Designing an antibody Fv against a DUF6471 domain-containing protein

The surface covered by this antibody combines helical side chains, many of them charged, with an acidic loop. It belongs to a DUF6471 domain-containing protein from Comamonadaceae. None of the binders was made or assayed, so all structures and binding effects are predictions.

Target: MTTRTTAASSSQTPEWAEWEELAWSTLVDAMKQHKVGYKVLSRELEKFGIYESPGQLNRKVNRKKFSAAFLLACLEAIDPDGEG

Starting Fv: VH: DVQLQESGPSLVKPSQTLSLTCSVTGDSITNKPWSWIRKFPGNRLEYMGYVLRVGLTYYNPSLKSRISITRDTSKNQYYLDLNSVTTEDTATYYCANRSLRYWGQGTLVTVSA VL: DIVLTQSPATLSVTPGNSVSLSCRASQSIESYLHWYQQKSHESPRLLIKFATTLLSGIPSRFSGSGSGTDFTLSINSVETEDFGMYFCQQDYSNPFTFGGGTKLEIK

Computed backbone of the complex, before any changes:
Amino acid sequence: MTTRTTAASSSQTPEWAEWEELAWSTLVDAMKQHKVGYKVLSRELEKFGIYESPGQLNRKVNRKKFSAAFLLACLEAIDPDGEG
Amino acid sequence: DVQLQESGPSLVKPSQTLSLTCSVTGDSITNKPWSWIRKFPGNRLEYMGYVLRVGLTYYNPSLKSRISITRDTSKNQYYLDLNSVTTEDTATYYCANRSLRYWGQGTLVTVSA
Amino acid sequence: DIVLTQSPATLSVTPGNSVSLSCRASQSIESYLHWYQQKSHESPRLLIKFATTLLSGIPSRFSGSGSGTDFTLSINSVETEDFGMYFCQQDYSNPFTFGGGTKLEIK
């Protein structure tokens, strides 16, 4: 989790940009795996009391600077029944 | 296979706390969101609330001040506590996952003086 | 709260005939409507998820249709094992709610 694959940088102080890219890819990859688009993500987040339109979510995700709380809520919403 | 079983008292006095346990086998309790459902006399069903995989809860507003859903991951169990019960809380209580695919057998709880 | 209204309350049918059960929502729930069967002394059993998707192991004589506010559960050629209560349930928004049920009984 704290390191990339075997081709990872030899630096021990990765820049925040690399961590932001990892957070973005983690979220986008989970959406692809579960076949969840922004419309469905929006609907599931509303069940948690989080009100963001599909367009707002698309923009927020792709800025790559979303909060940890946003990431955790989205990951929960993507697989709301725990089916893997 | 995921299996759920409710346990707890069948008789509770008014003003007391109704406490039920759901024992889960066939999956880790942290892998799914879990819920409590009740069925009143007359066949009315109520979705009481659920706990997410991350541990946050949602409670039906009709019960929010009285209901608590908690988990004990070491026992693979989750619980319902319903405070200050009245005879109107008499129902068959079911544990289930959030999407209601897997259900326990149900347990009748009667609230009576 | 989203109210789900099921009709009729009771439906009497001779085995072999087909029936349709109605569920209407007080506002659009898109396709977030699920159908359950409950026989006497049993737990509810999920039949159809997301309005139209038949669960594995449920006989193909069961089908679901509709979206928005108007939903139908159809049973082609009712068998004696099909008698019991049928409930619709929405998980479009909290609190999740159930319909009042339709009792399917032998004519």
């Amino acid at each position: 989790m704290t390191t990339r694959t075997t081709a990872a940088s030899s630096s021990q102080t990765p820049e925040w940009a690399e961590w932001e890219e990892l957070a973005w890819s983690t979220l986008v990859d989970a959406m692809k795996q579960h076949k969840v688009g922004y419309k469905v993500l929006s609907r599931e987040l509303e069940k948690f009391g989080i009100y963001e339109s599909p367009g707002q979510l698309n923009r927020k995700v792709n800025r790559k600077k979303f909060s940890a709380a946003f990431l955790l809520a989205c990951l929960e919403a993507i697989d709301p029944d725990g089916e893997g | 296979d995921v299996q759920l079983q409710e346990s707890g008292p069948s008789l509770v006095k008014p003003s007391q706390t109704l406490s039920l346990t759901c024992s889960v086998t066939g999956d880790s309790i942290t892998n799914k969101p879990w819920s409590w459902i009740r069925k009143f006399p007359g066949n009315r069903l109520e979705y009481m609330g659920y706990v997410l995989r991350v541990g946050l809860t949602y409670y039906n507003p009709s019960l929010k001040s009285r209901i608590s859903i908690t988990r004990d991951t070491s026992k693979n169990q989750y619980y319902l506590d319903l405070n200050s019960v009245t005879t109107e809380d008499t129902a068959t209580y079911y544990c289930a996952n959030r999407s209601l695919r897997y259900w326990g057998q149900g347990t009748l709880v009667t609230v009576s003086a | 709260d989203i109210v789900l209204t099921q009709s009729p309350a009771t439906l009497s049918v001779t085995p072999g005939n087909s029936v349709s059960l109605s569920c209407r929502a007080s506002q659009s729930i898109e396709s977030y409507l699920h159908w359950y069967q409950q026989k006497s002394h049993e737990s509810p059993r999920l039949l159809i998820k997301f309005a139209t998707t038949l669960l594995s192991g449920i006989p193909s004589r069961f089908s679901g249709s509709g979206s928005g506010t108007d939903f139908t559960l159809s049973i082609n050629s009712v068998e004696t094992e099909d008698f019991g209560m049928y409930f619709c349930q929405q998980d479009y928004s909290n609190p999740f709610t159930f319909g009042g049920g339709t009792k399917l009984e032998i004519k």

Numbering is sequential along each chain. Antibody residues are marked HC (heavy chain) or LC (light chain), and unmarked residues are the target's. Initially, the LC faces helical R43 and K47, while the HC covers helical F48 and E76 and the loop from D79 to G82. Each design is compared with its parent, the best design so far.

The first design combines HC R53K with LC N94D. HC R53 forms salt bridges with E76 and D79, and LC N94 hydrogen-bonds to the K47 backbone. Predicted binding is greatly reduced. No reliable bound arrangement emerges, so neither change can be singled out.

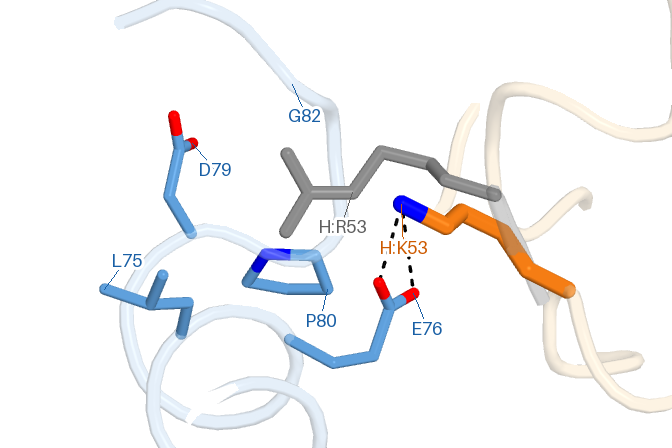
HC R53K near E76 and D79, with the old side chain gray, the new one orange and target residues blue. The close-ups each come from a single predicted structure, whose polar contacts are dashed; the text counts only contacts that most of the models share.

Next come HC K32L and HC P33Y in CDR-H1, where the lysine grazes D81, G82 and E83 and the proline rests against P80 and D81. This design falls far behind in the prediction, with its placement uncertain. Losing a positive charge beside an acidic loop could hurt, as could adding a bulky ring.

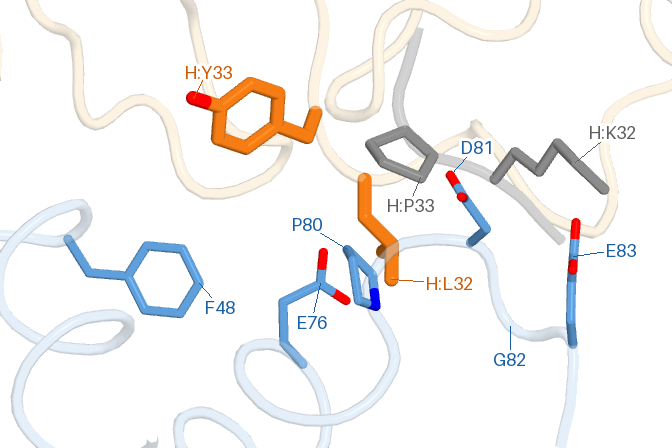
HC K32L and HC P33Y beside P80, D81, G82 and E83.

HC Y50D and LC Y92L replace two tyrosines. The first brushes K47, while the second lies against R43 and hydrogen-bonds to it through the backbone. The pair badly underperforms in silico. Without a dependable model of the complex, lost aromatic surface is only a possible cause.

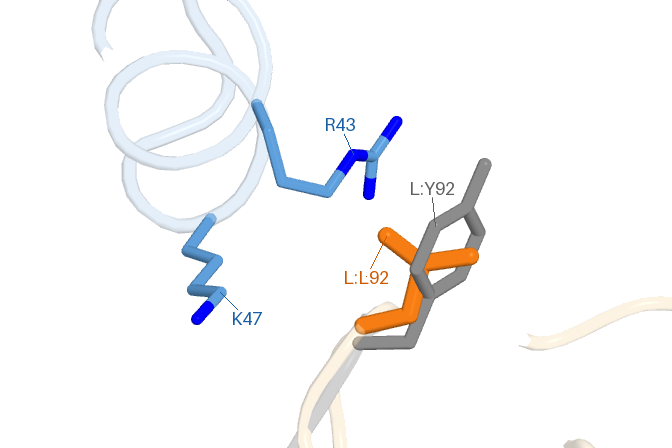
LC Y92L near R43 and K47, with the variant laid onto the earlier design's pose.

Another design joins HC K32D, HC S99A and LC N94T. The original residues respectively skim the acidic loop, sit against D81 and bond to the K47 backbone. Together the changes are expected to reduce affinity sharply. The binding geometry is unresolved, though an aspartate near D81 and E83 might be repelled.

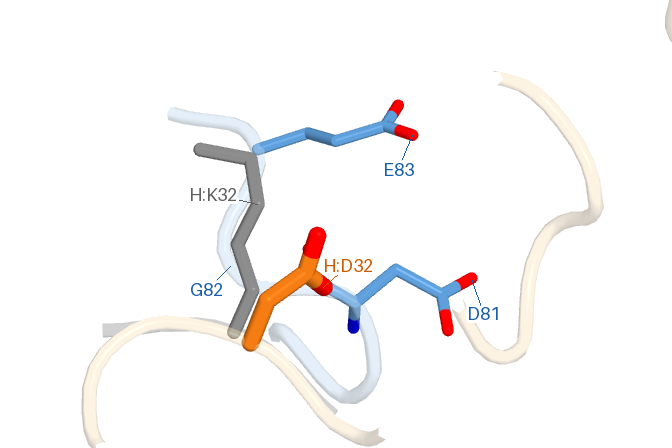
HC K32D beside D81, G82 and E83.

LC Y92E alone replaces the ring lying against R43 with an acid. It comes out behind in the prediction. The glutamate only grazes K47, and the position loses both its packing and its backbone hydrogen bond with R43, although LC E30 gains a salt bridge there. A flat ring probably supports the arginine better than a flexible acid does.

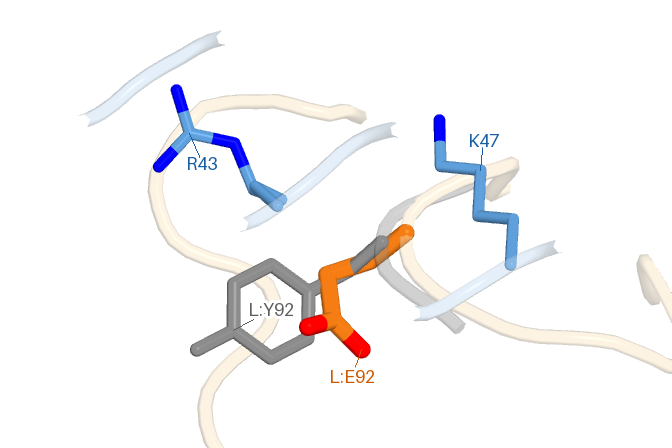
LC Y92E near R43 and K47.

HC P33Q, LC E30D and LC Y92W are tried together. The proline contacts P80 and D81, the glutamate lightly touches K39, and the tyrosine holds R43. Predicted binding is improved, and this design becomes the parent. HC Q33 hydrogen-bonds to the side chain and backbone of E76 and makes a backbone-to-backbone bond with P80, for which proline lacks the amide hydrogen. LC W92 preserves the R43 contacts, and LC D30 remains peripheral. HC V54 gains a backbone bond to E76, while HC R98 loses its salt bridge with D81 and HC R53 loses some loop packing. The glutamine offers a plausible explanation, but its contribution is not isolated.

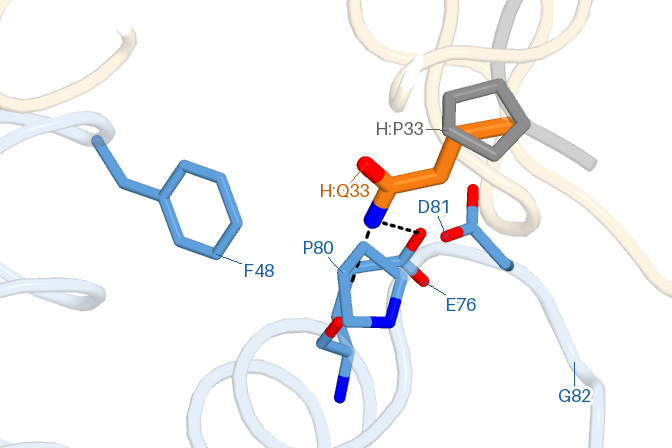
HC P33Q with F48, E76, P80 and D81.

In this parent, HC Y58 lies against F48 and HC S99 hydrogen-bonds to D81. A design carrying HC Y58F and HC S99T outperforms it in silico, and both changes are carried forward. The phenylalanine keeps the F48 contact without a hydroxyl. The threonine retains a hydrogen bond to D81, gives up the backbone bond and adds packing against P80 and D81. Either may improve the fit enough to offset the loss of a salt bridge between HC R98 and E44.

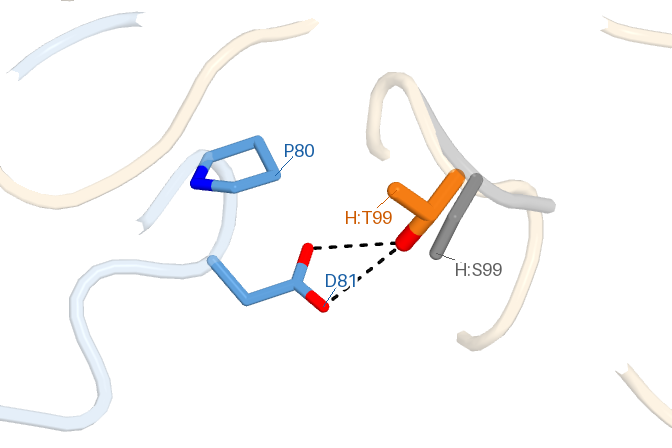
HC S99T beside P80 and D81.

HC V54W, HC F58N and LC N94M alter residues that contact E76, F48 and the K47 backbone, respectively. Predicted binding drops steeply. The tryptophan reaches L72 and E76 but loses the backbone hydrogen bond, the asparagine trades F48 packing for a bond to the K47 backbone, and the methionine finds no lasting partner. The new contacts apparently cannot compensate for those surrendered.

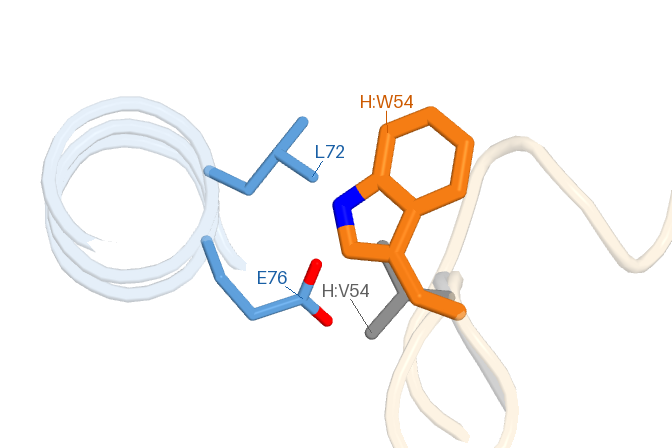
HC V54W near L72 and E76.

HC R53K now returns on its own. In the current parent, the arginine forms a salt bridge with E76 and bonds to the backbones of L75 and D79. The change is expected to enhance affinity and is retained. Lysine keeps the packing and backbone bond with E76 and the bond to the D79 backbone, but the salt bridge and L75 bond disappear, as does HC V54 packing on E76. These contacts do not explain the gain. The earlier setback may have reflected LC N94D or the different parent.

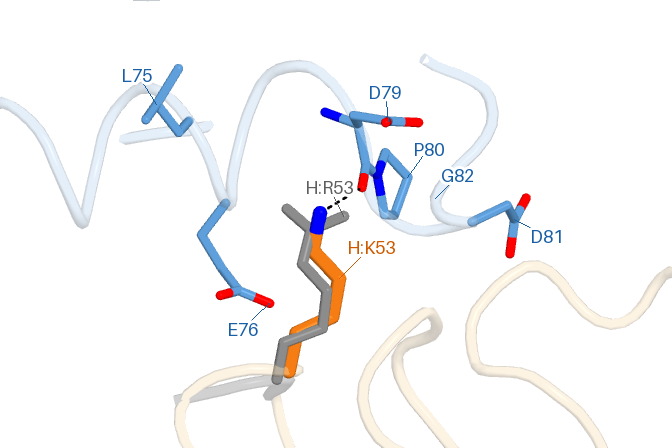
HC R53K with L75, E76 and D79.

HC S28A, LC L55M and LC S93A affect the margins, where only LC S93 touches the target, lightly, at R43. Predicted binding is essentially unchanged, and the parent stays. None of the replacements makes a persistent contact, which probably accounts for the tolerance.

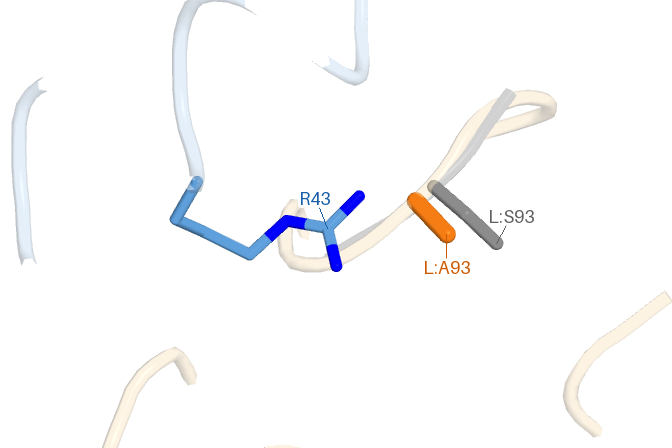
LC S93A near R43.

HC N97D converts an amide that hydrogen-bonds to D81 into a carboxylate. The design underperforms in silico. Although HC V54 regains its packing on E76, the bond to D81 is replaced by two negative charges close together. With side-chain size nearly constant, repulsion and the loss of a hydrogen-bond donor are the likely causes.

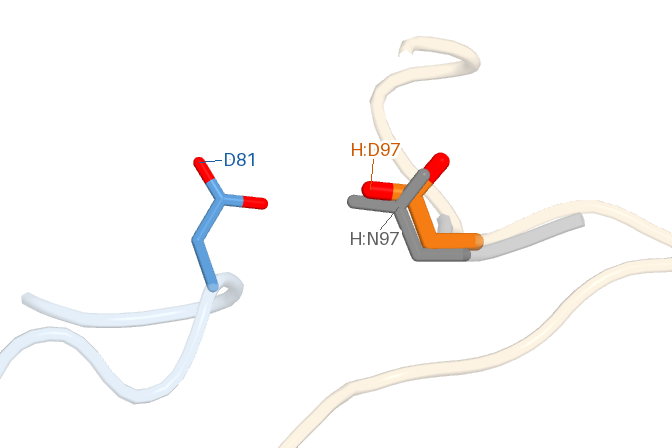
HC N97D beside D81.

HC L52I and LC W92L change the leucine touching F48 and E76 and the tryptophan holding R43. The result is far behind in the prediction. Isoleucine keeps the same partners, and LC L92 still touches R43 but loses the backbone bond. A new salt bridge from LC D30 to R43 and packing of LC D91 on K47 do not rescue it. Removing the ring is again suspect, though isoleucine's different branching may also contribute.

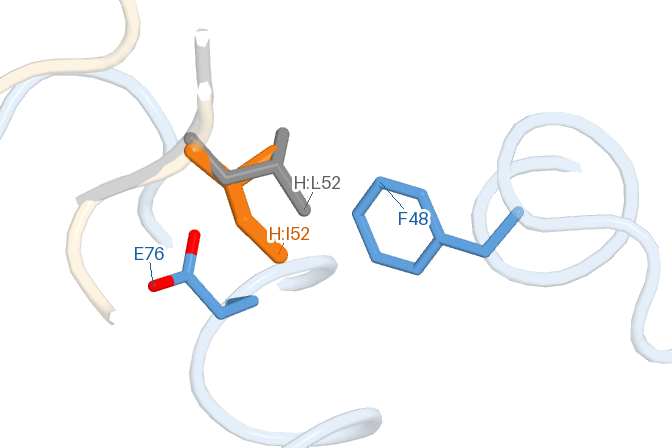
HC L52I with F48 and E76.

HC F58Y restores the hydroxyl to the ring that contacts F48. This is expected to reduce affinity greatly. The tyrosine has no stable target contact, and the interface rearranges. HC Q33 meets F48, HC Y50 bonds to the K47 backbone and HC K53 pairs with E76, but CDR-H1 loses hydrogen bonds to E76, D81 and G82. Since tyrosine contacted F48 in an earlier parent, the hydroxyl's cost probably depends on the surrounding residues.

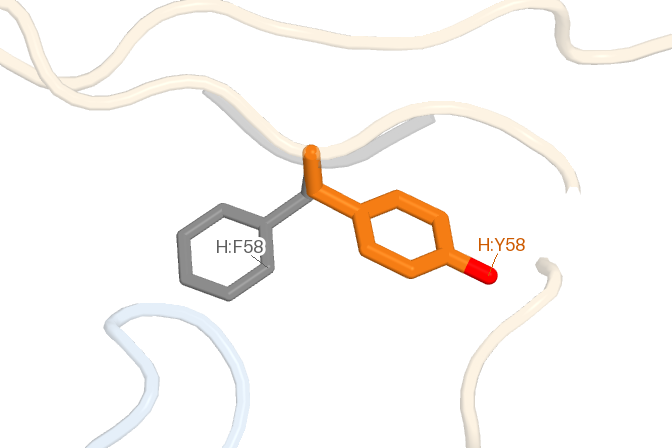
HC F58Y with the old binder laid onto the new pose, and no target residue close enough to draw.

LC L55M and LC S93A are next paired, replacing a leucine with no regular target contact and a serine that skims R43. The design is about level with the parent in the prediction and is not adopted. Methionine stays unengaged and alanine still skims R43, so little changes at the interface.

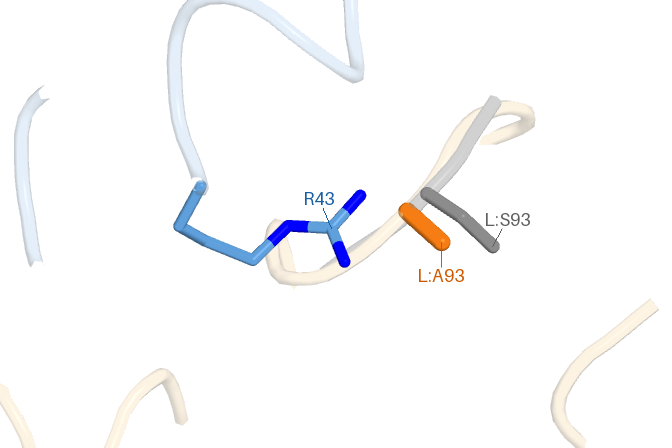
LC S93A, from the paired design, beside R43.

LC S93A by itself removes the hydroxyl from that serine at the edge of R43. Predicted binding is again about the same, leaving the parent in place. The glancing contact persists, though HC Q33 loses packing on E76. The serine hydroxyl appears dispensable.

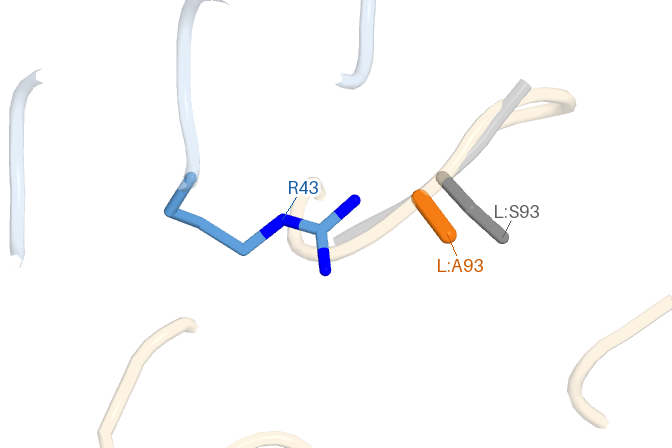
LC S93A as a single change beside R43.

The best design therefore carries HC P33Q, HC R53K, HC Y58F, HC S99T, LC E30D and LC Y92W. It comes out far ahead of the starting Fv in the prediction, with a confidently modelled interface.

Final Fv: VH: DVQLQESGPSLVKPSQTLSLTCSVTGDSITNKQWSWIRKFPGNRLEYMGYVLKVGLTFYNPSLKSRISITRDTSKNQYYLDLNSVTTEDTATYYCANRTLRYWGQGTLVTVSA VL: DIVLTQSPATLSVTPGNSVSLSCRASQSIDSYLHWYQQKSHESPRLLIKFATTLLSGIPSRFSGSGSGTDFTLSINSVETEDFGMYFCQQDWSNPFTFGGGTKLEIK

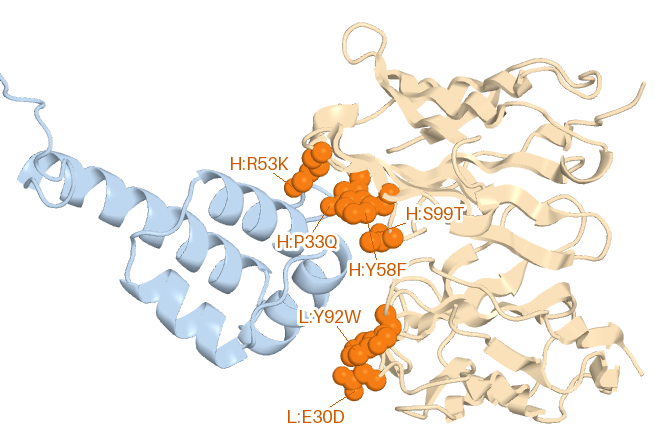
The final complex, with the target pale blue, the binder pale orange and side chains that differ from the start as orange spheres.

Against this target, the predictions favor hydrogen bonding along E76 and the acidic loop. Glutamine at HC 33 spans E76 and P80, lysine at HC 53 reaches the D79 backbone, and HC N31, HC K32 and HC V54 add bonds involving the backbone. D81 is best met by neutral donors, asparagine at HC 97 and threonine at HC 99. Beside F48, the favored design places nonpolar leucine at HC 52 and phenylalanine at HC 58. R43 appears to prefer an aromatic ring at LC 92, with LC Y32 alongside, while LC D91, LC N94 and LC F96 hold K47.

The predictions argue against an acid at HC 97 or LC 92 and against restoring tyrosine at HC 58 in the final background. Replacing LC N94 also warrants caution, although it was never tested alone. The conservative changes at HC 28, LC 55 and LC 93 are tolerated without predicted benefit, and an added salt bridge is no guarantee of better predicted binding.